The target is the DUF1667 domain-containing protein from Christensenellaceae bacterium.

Target sequence: MQEREIICVSCPMGCRMTVTLSENEVIKVENNTCKRGETYAKQECISPMRMITAVAPVKGSKTPISVKTEEPIPKDKIMAVMDEINSADFSTPIHIGDTLIEDVASTGVNVIATKTLL

Starting minibinder sequence: GMKEELKKLWEKVLELAKIDEEAAEEAFIEFLEEAALTGKSKEVYKNFYGSPFDLEEQKEKIEKFIESL

A model of the two together, with the target as the first chain:
Amino acid sequence: MQEREIICVSCPMGCRMTVTLSENEVIKVENNTCKRGETYAKQECISPMRMITAVAPVKGSKTPISVKTEEPIPKDKIMAVMDEINSADFSTPIHIGDTLIEDVASTGVNVIATKTLL
Amino acid sequence: GMKEELKKLWEKVLELAKIDEEAAEEAFIEFLEEAALTGKSKEVYKNFYGSPFDLEEQKEKIEKFIESL
């Protein structure tokens, strides 16, 4: 059996939970104050997902563009997502909400601009 | 100069992360944009990303980056 410490981000309490695992299965969650904390802890241990926010270089601009994934992506895909963002050739104009990369790292998730850069 | 300014922005990110995820994310974008203007922009582009779940995991790397300036 393994134990993992997870800090809940689902509410302002920030509960420090202990999750007991056996063979990739959550056995119990302790120190959660609500069901959302328990649900979050189980997801984090089995299939962690992440929203990605990053900055990327833009051709001919000293100012980078800020981007984010539209949806959470698997945590084990983060570096592939970051690699694709950094390999892309972005150029102005870019408008907030523009889809800059479709289906990033085969996640089915798009990367969008979070600011306008002219 | 630039090191001290980045320290202030990072402290702002950490404080906001305790109370407002959306504000913390916006502050982290500001931190990353300023960090990308240093002579170490490649490290910023490759290594640092924002997620409410991952700020604690990246904290040591970010603080080492700031110290290296």

All structures and outcomes here come from computed predictions of the interface, and no affinity was measured.

## Step 1: F53E and K61A

The starting design served as the first template, the best design so far on which mutations were made. Its loop residue F53 lay against the target's V9 and R50, while K61, in helix 4, had no lasting target contact. With F53E and K61A, predicted binding was essentially unchanged, and the template stayed. The new glutamate only grazed R50, and the alanine made no steady contact, suggesting that the aromatic ring was dispensable.

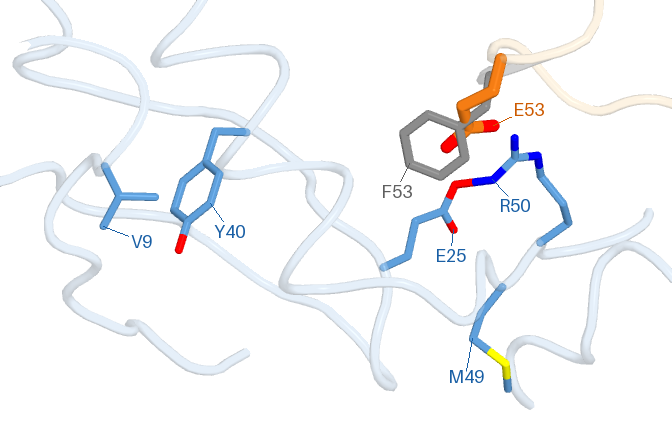
Binder mutation F53E near target V9 and R50, with the old side chain in gray, the new one in orange and target residues in blue. Throughout, dashed lines are the polar contacts of just the one model drawn; a bond that most other predictions lack is treated as absent in the text.

## Step 2: E33Q and F48W

In binder helix 2, E33 rested against target P64 and formed a salt bridge with K115. F48, in helix 3, brushed target A54 and M82. Combining E33Q with F48W made predicted binding much weaker, and both were discarded. The variant could not be placed reliably on the target. Loss of charge, added bulk or both may have been responsible.

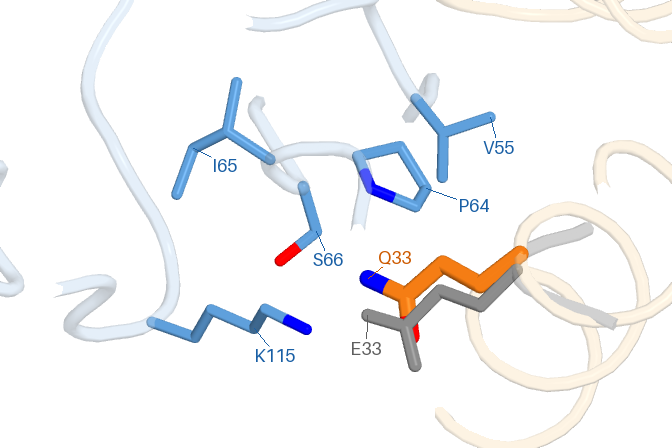
E33Q overlaid on the template's pose, near target P64, S66 and K115.

## Step 3: E21D and V44F

E21D shortened a helix 2 residue that had no steady target contact, and V44F enlarged a helix 3 residue that grazed target V55. Predicted binding weakened, so the template was retained. The phenylalanine still only grazed V55, and binder A36 settled against target P64. These contacts did not explain the decline.

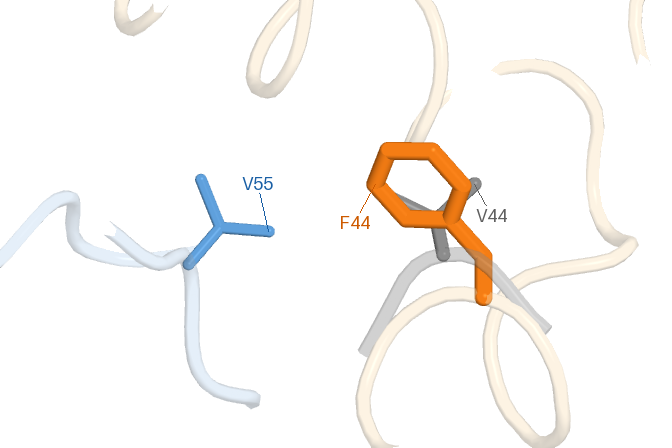
V44F beside target V55.

## Step 4: E33W and A36M

Both mutations lay in binder helix 2, where E33 met target P64 and K115 and A36 lightly touched P64. The E33W and A36M variant was predicted to bind more weakly and was set aside. Its position on the target was uncertain. Large nonpolar side chains could have crowded this surface, and tryptophan could not replace the salt bridge.

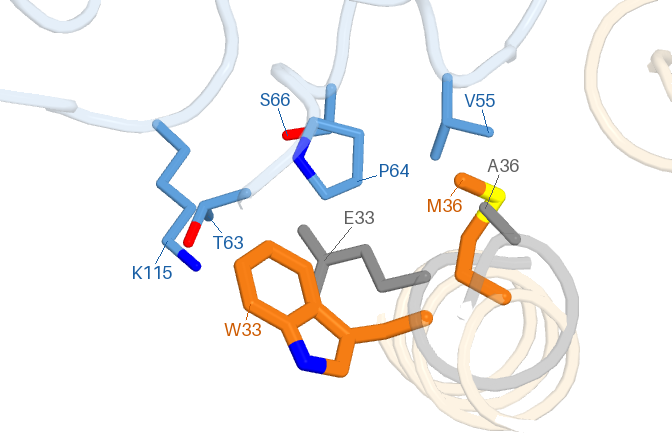
E33W and A36M near target V55, P64 and K115.

## Step 5: Y45W and Y49W

Binder Y45, in helix 3, contacted target V55, A56, P57 and P64 and made a backbone hydrogen bond with N86. Y49, in the following loop, lay against target I52, I78 and M82. Y45W and Y49W together gave weaker predicted binding and were dropped. No dependable bound structure emerged. Although these surfaces were largely hydrophobic, one or both indole rings may have fitted poorly.

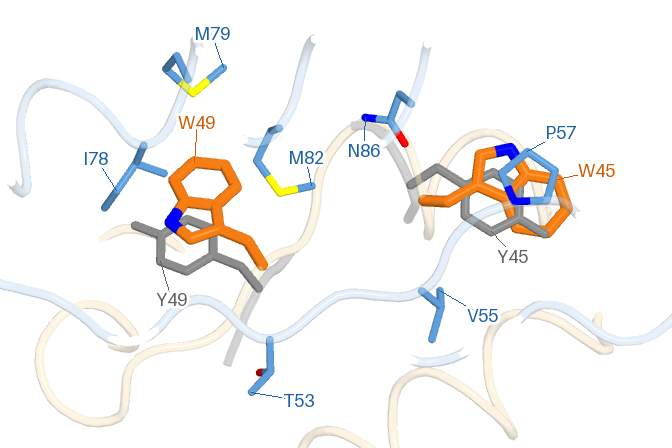
Y45W and Y49W near target V55, P57, I78, M82 and N86.

## Step 6: D20S and L37K

D20S changed a binder loop residue without steady target contacts, and L37K changed a helix 2 residue that skimmed target K62. Predicted binding held about level, leaving the template in place. Neither new side chain engaged the target, although binder I29 gained contact with target S66. Both positions appeared peripheral.

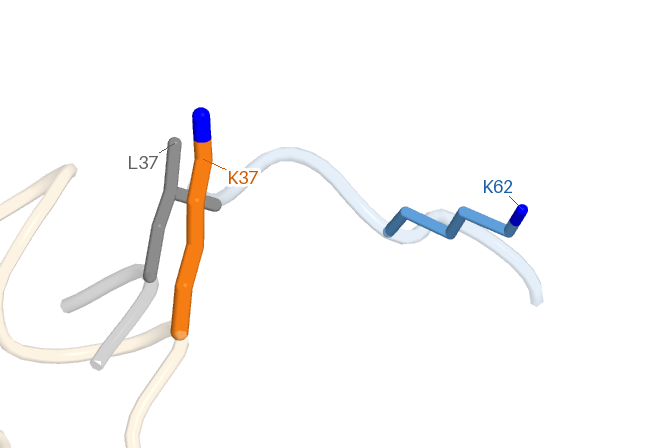
L37K near target K62.

## Step 7: F53L

F53L alone replaced the binder's loop phenylalanine, which touched target V9 and R50. Predicted binding became stronger, and this variant became the template. Leucine kept the contact with R50 but gave up V9. A smaller side chain may have sat more comfortably beside the arginine, though the contacts offered no clear explanation.

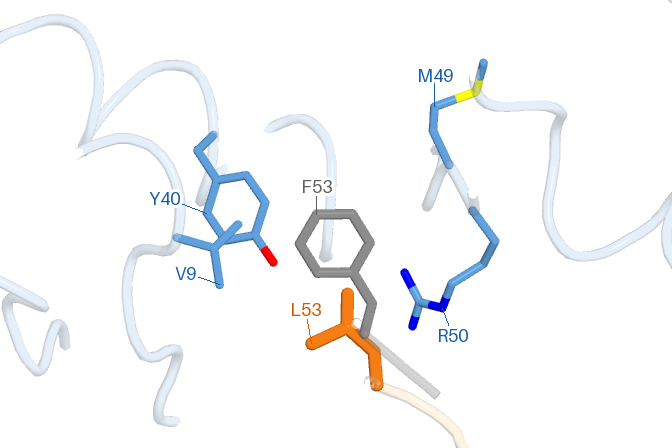
F53L near target V9 and R50.

## Step 8: Y49N

Y49N put a small amide in place of the binder tyrosine lying against target I52, I78 and M82. The result was weaker predicted binding, and the mutation was not kept. Asparagine scarcely reached those residues or target T53, and binder E33 lost contact with target P64. In this template, hydrophobic contact seemed to have been surrendered without a compensating hydrogen bond from the asparagine.

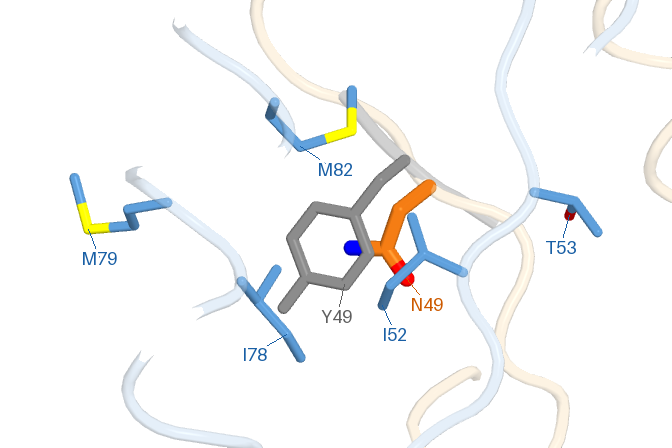
Y49N near target I52, T53, I78 and M82.

## Step 9: L32Q and S41L

L32, in binder helix 2, leaned on target V55, whereas S41, in helix 3, had no steady target partner. With L32Q and S41L, predicted binding fell, and the template stood. Glutamine hydrogen-bonded to the backbone and side chain of target T53 while still touching V55, and the new leucine found no partner. Binder E33 moved from target P64 to S66. The new hydrogen bonds may not have repaid the cost of burying an amide, but S41L could also have been responsible.

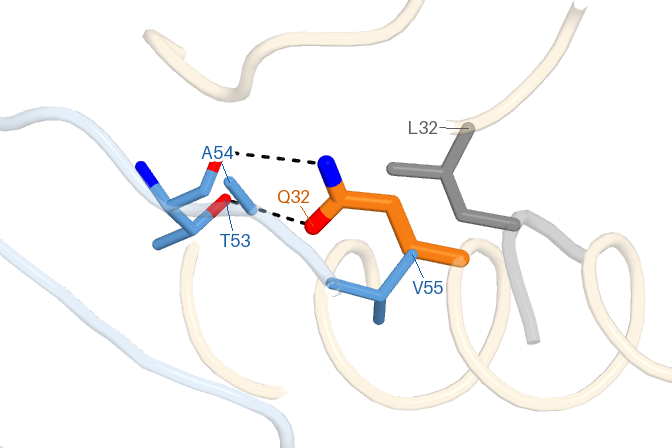
L32Q beside target T53, A54 and V55.

## Step 10: F48V and L53E

F48V shrank a helix 3 residue that just reached target M82, and L53E replaced the loop leucine resting on target R50. The pair strengthened predicted binding and was carried forward. Valine made no steady target contact, and glutamate lightly touched target M51. Elsewhere, binder F28 and L32 gained contact with target T53, and L32 with A54, while binder I29, E33 and D54 lost contacts. Removing bulk may have let helix 2 settle differently against the target strand, but neither mutation could be credited alone.

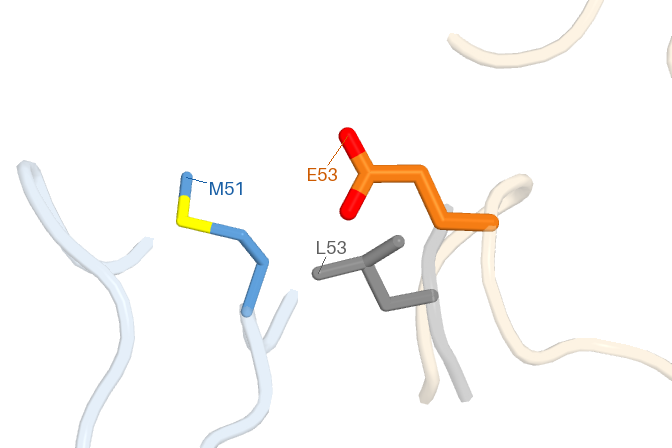
L53E near target M51, with the earlier binder superimposed on the new pose.

## Step 11: L32Q and Y49N

In the new template, binder L32 lay along target T53, A54 and V55, and Y49 contacted target I52, A54, I78 and M82. L32Q and Y49N were now introduced together. Predicted binding grew stronger, and the variant became the template.

Q32 hydrogen-bonded to the backbone and side chain of target T53. N49 rested against target A54 and hydrogen-bonded to the backbone of V55. Binder E25 exchanged target T53 for a salt bridge with K68, and E33 gained a hydrogen bond to target S66. Amides suit an exposed strand because they can pair with its free backbone groups. Both mutations had appeared in variants with weaker predicted binding, so their benefit probably depended on each other, on the mutations from step 10, or on both.

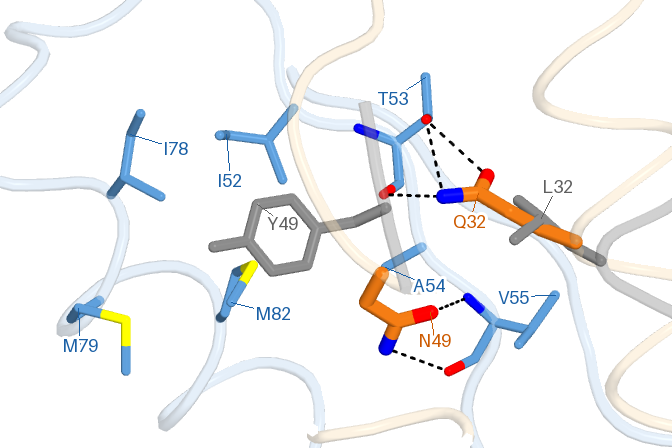
Y49N and L32Q near target T53, A54, V55, I78 and M82.

## Step 12: Q32W

Q32W replaced the helix 2 glutamine that hydrogen-bonded to target T53. Predicted binding dropped sharply, and glutamine was retained. The model found no convincing placement for the variant. Since both leucine and glutamine had been accommodated here, the rigid indole was probably too large, besides lacking the amide's pairing ability.

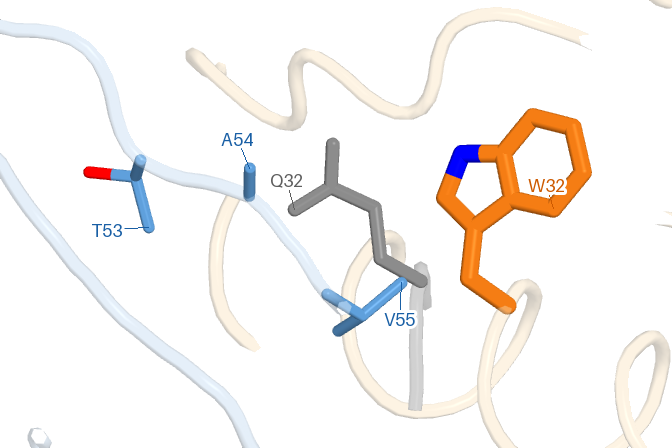
Q32W beside target T53, A54 and V55.

## Step 13: E21D and P52I

Binder E21, in helix 2, now skimmed target V9, and the loop residue P52 sat against target T53. E21D with P52I led to weaker predicted binding, and neither was adopted. Aspartate still skimmed V9, but isoleucine made no steady contact, and binder E53 lost its packing against target M51. Proline's ring may have held the loop in a useful shape. However, E21D had also accompanied the decline in step 3 and could have contributed.

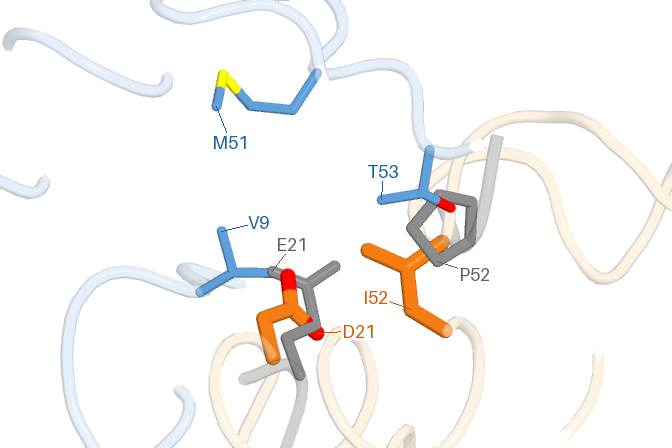
P52I and E21D near target V9, M51 and T53.

## Step 14: F28L and E33M

F28L and E33M both altered binder helix 2, where F28 grazed target T53 and E33 lay against target S66 and hydrogen-bonded to it. Much weaker binding was predicted, so the template remained. The bound arrangement was too uncertain to interpret. Methionine could not stand in for a carboxylate, and the smaller residue at 28 may also have disturbed the binder's own packing.

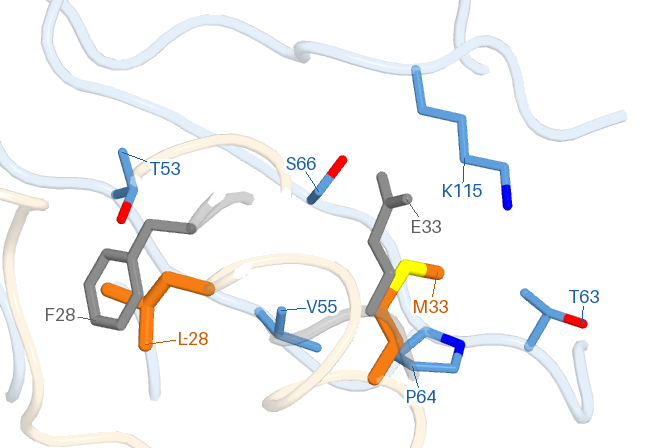
E33M and F28L near target T53, S66 and K115.

## Step 15: E33Q

E33Q, this time alone, removed the charge from the helix 2 residue bonded to target S66 while nearly preserving its shape. Predicted binding was far weaker, and the mutation was rejected. The binder shifted, bringing Q33 against target R50. Binder E53 lost target R50 and M51, and D54 lost its salt bridge with target K75. The carboxylate itself therefore seemed important, perhaps as a strong hydrogen-bond acceptor near the target's lysines. This fitted the declines seen whenever E33 was replaced.

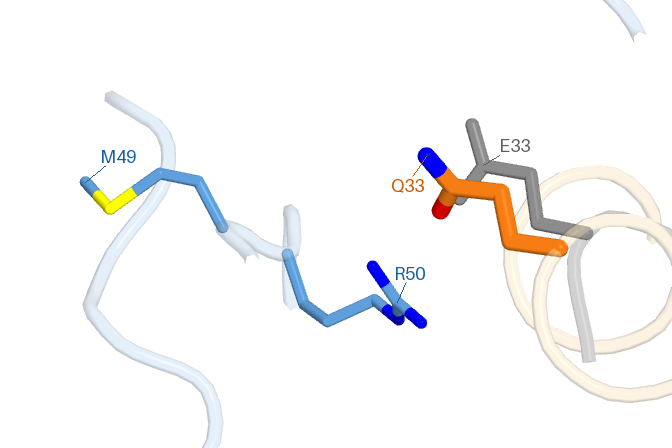
E33Q near target M49 and R50, with the earlier binder superimposed on the new pose.

## Step 16: E53R

E53R reversed the charge of the binder loop residue that lay against target R50 and M51 and hydrogen-bonded to the M51 backbone. It weakened predicted binding greatly and was not retained. Arginine formed a hydrogen bond with target Y40 and a salt bridge with E44, but placed its positive charge close to R50. Binder Y45 and P52 also lost their packing against the target. Repulsion and the lost contacts probably outweighed the new salt bridge.

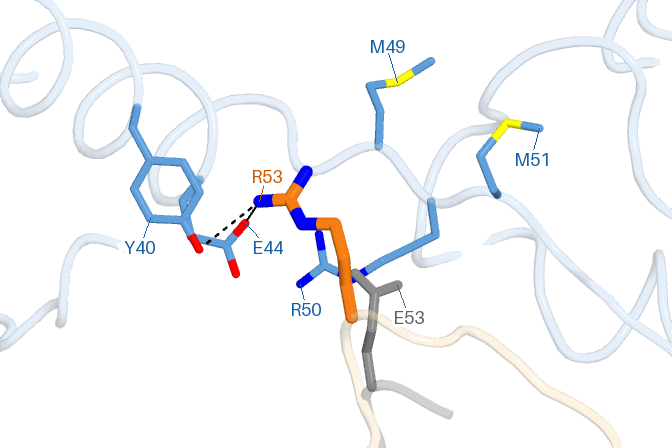
E53R among target Y40, E44, R50 and M51.

## Step 17: N49R

N49R replaced the binder asparagine that touched target A54 and bonded to the V55 backbone. A large loss of predicted binding followed, and asparagine stayed. No trustworthy complex was obtained. A long, charged side chain probably could neither reproduce that close backbone bond nor suit the hydrophobic patch once occupied by tyrosine.

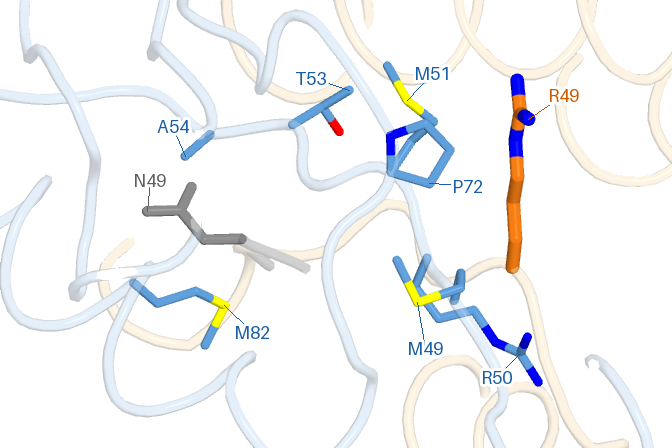
N49R overlaid on the template's pose, near target T53, A54 and M82.

## Step 18: E25V and E53L

E25V replaced the helix 2 glutamate paired with target K68, and E53L replaced the loop glutamate engaging target R50 and M51. Predicted binding was markedly weaker, and both were discarded. Valine touched target M51, leucine only brushed R50, and binder Y45 and P52 lost contacts with target N86 and T53, respectively. Removing acidic partners from a basic surface was a plausible cause. Leucine had served well in step 7, however, and the two mutations' effects could not be separated.

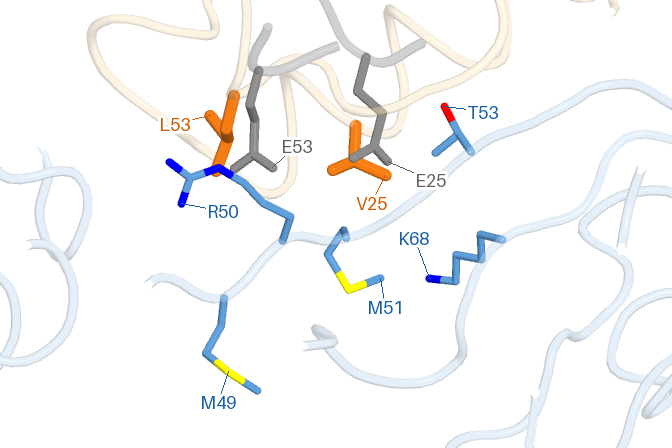
E53L and E25V near target R50, M51 and K68.

## What the predictions favored

The best design came from step 11. It carried L32Q, F48V, Y49N and F53E, and its confidently modelled interface had much stronger predicted binding than the start.

Final minibinder sequence: GMKEELKKLWEKVLELAKIDEEAAEEAFIEFQEEAALTGKSKEVYKNVNGSPEDLEEQKEKIEKFIESL

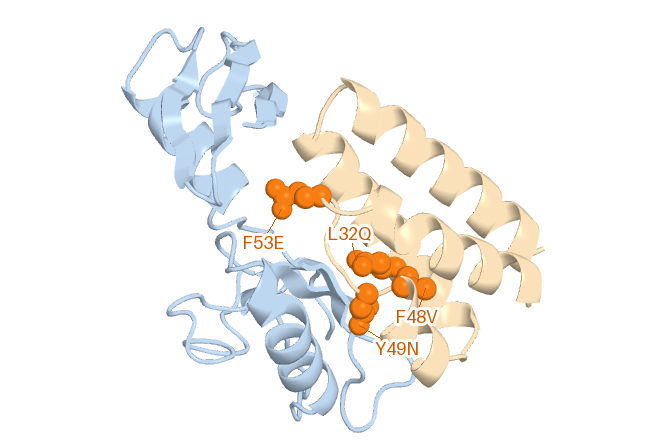
The final complex, with the target in pale blue, the binder in pale orange and side chains differing from the start as orange spheres.

The predictions favored a binder that hydrogen-bonded along the target strand from T53 to V55. In the final setting, this meant amides at binder positions 32 and 49, alongside a backbone bond from G50. Binder I29, A36, Y45 and P52 supplied the surrounding packing, and a small valine was accommodated at 48.

Around that center, the predictions favored acidic side chains. The clearest case was binder E33, facing target S66, where even glutamine was a poor substitute. Binder E25 paired with target K68, E53 engaged R50 and M51, D54 bridged R50 and K75, and E57 also paired with K75, although D54 and E57 were never varied.

The changes to avoid were neutralizing binder position 33, placing tryptophan at 32, and placing arginine at 49 or 53. Bulky replacements at 36, 44, 45 and 48 also accompanied weaker predicted binding, though only in combination with other mutations.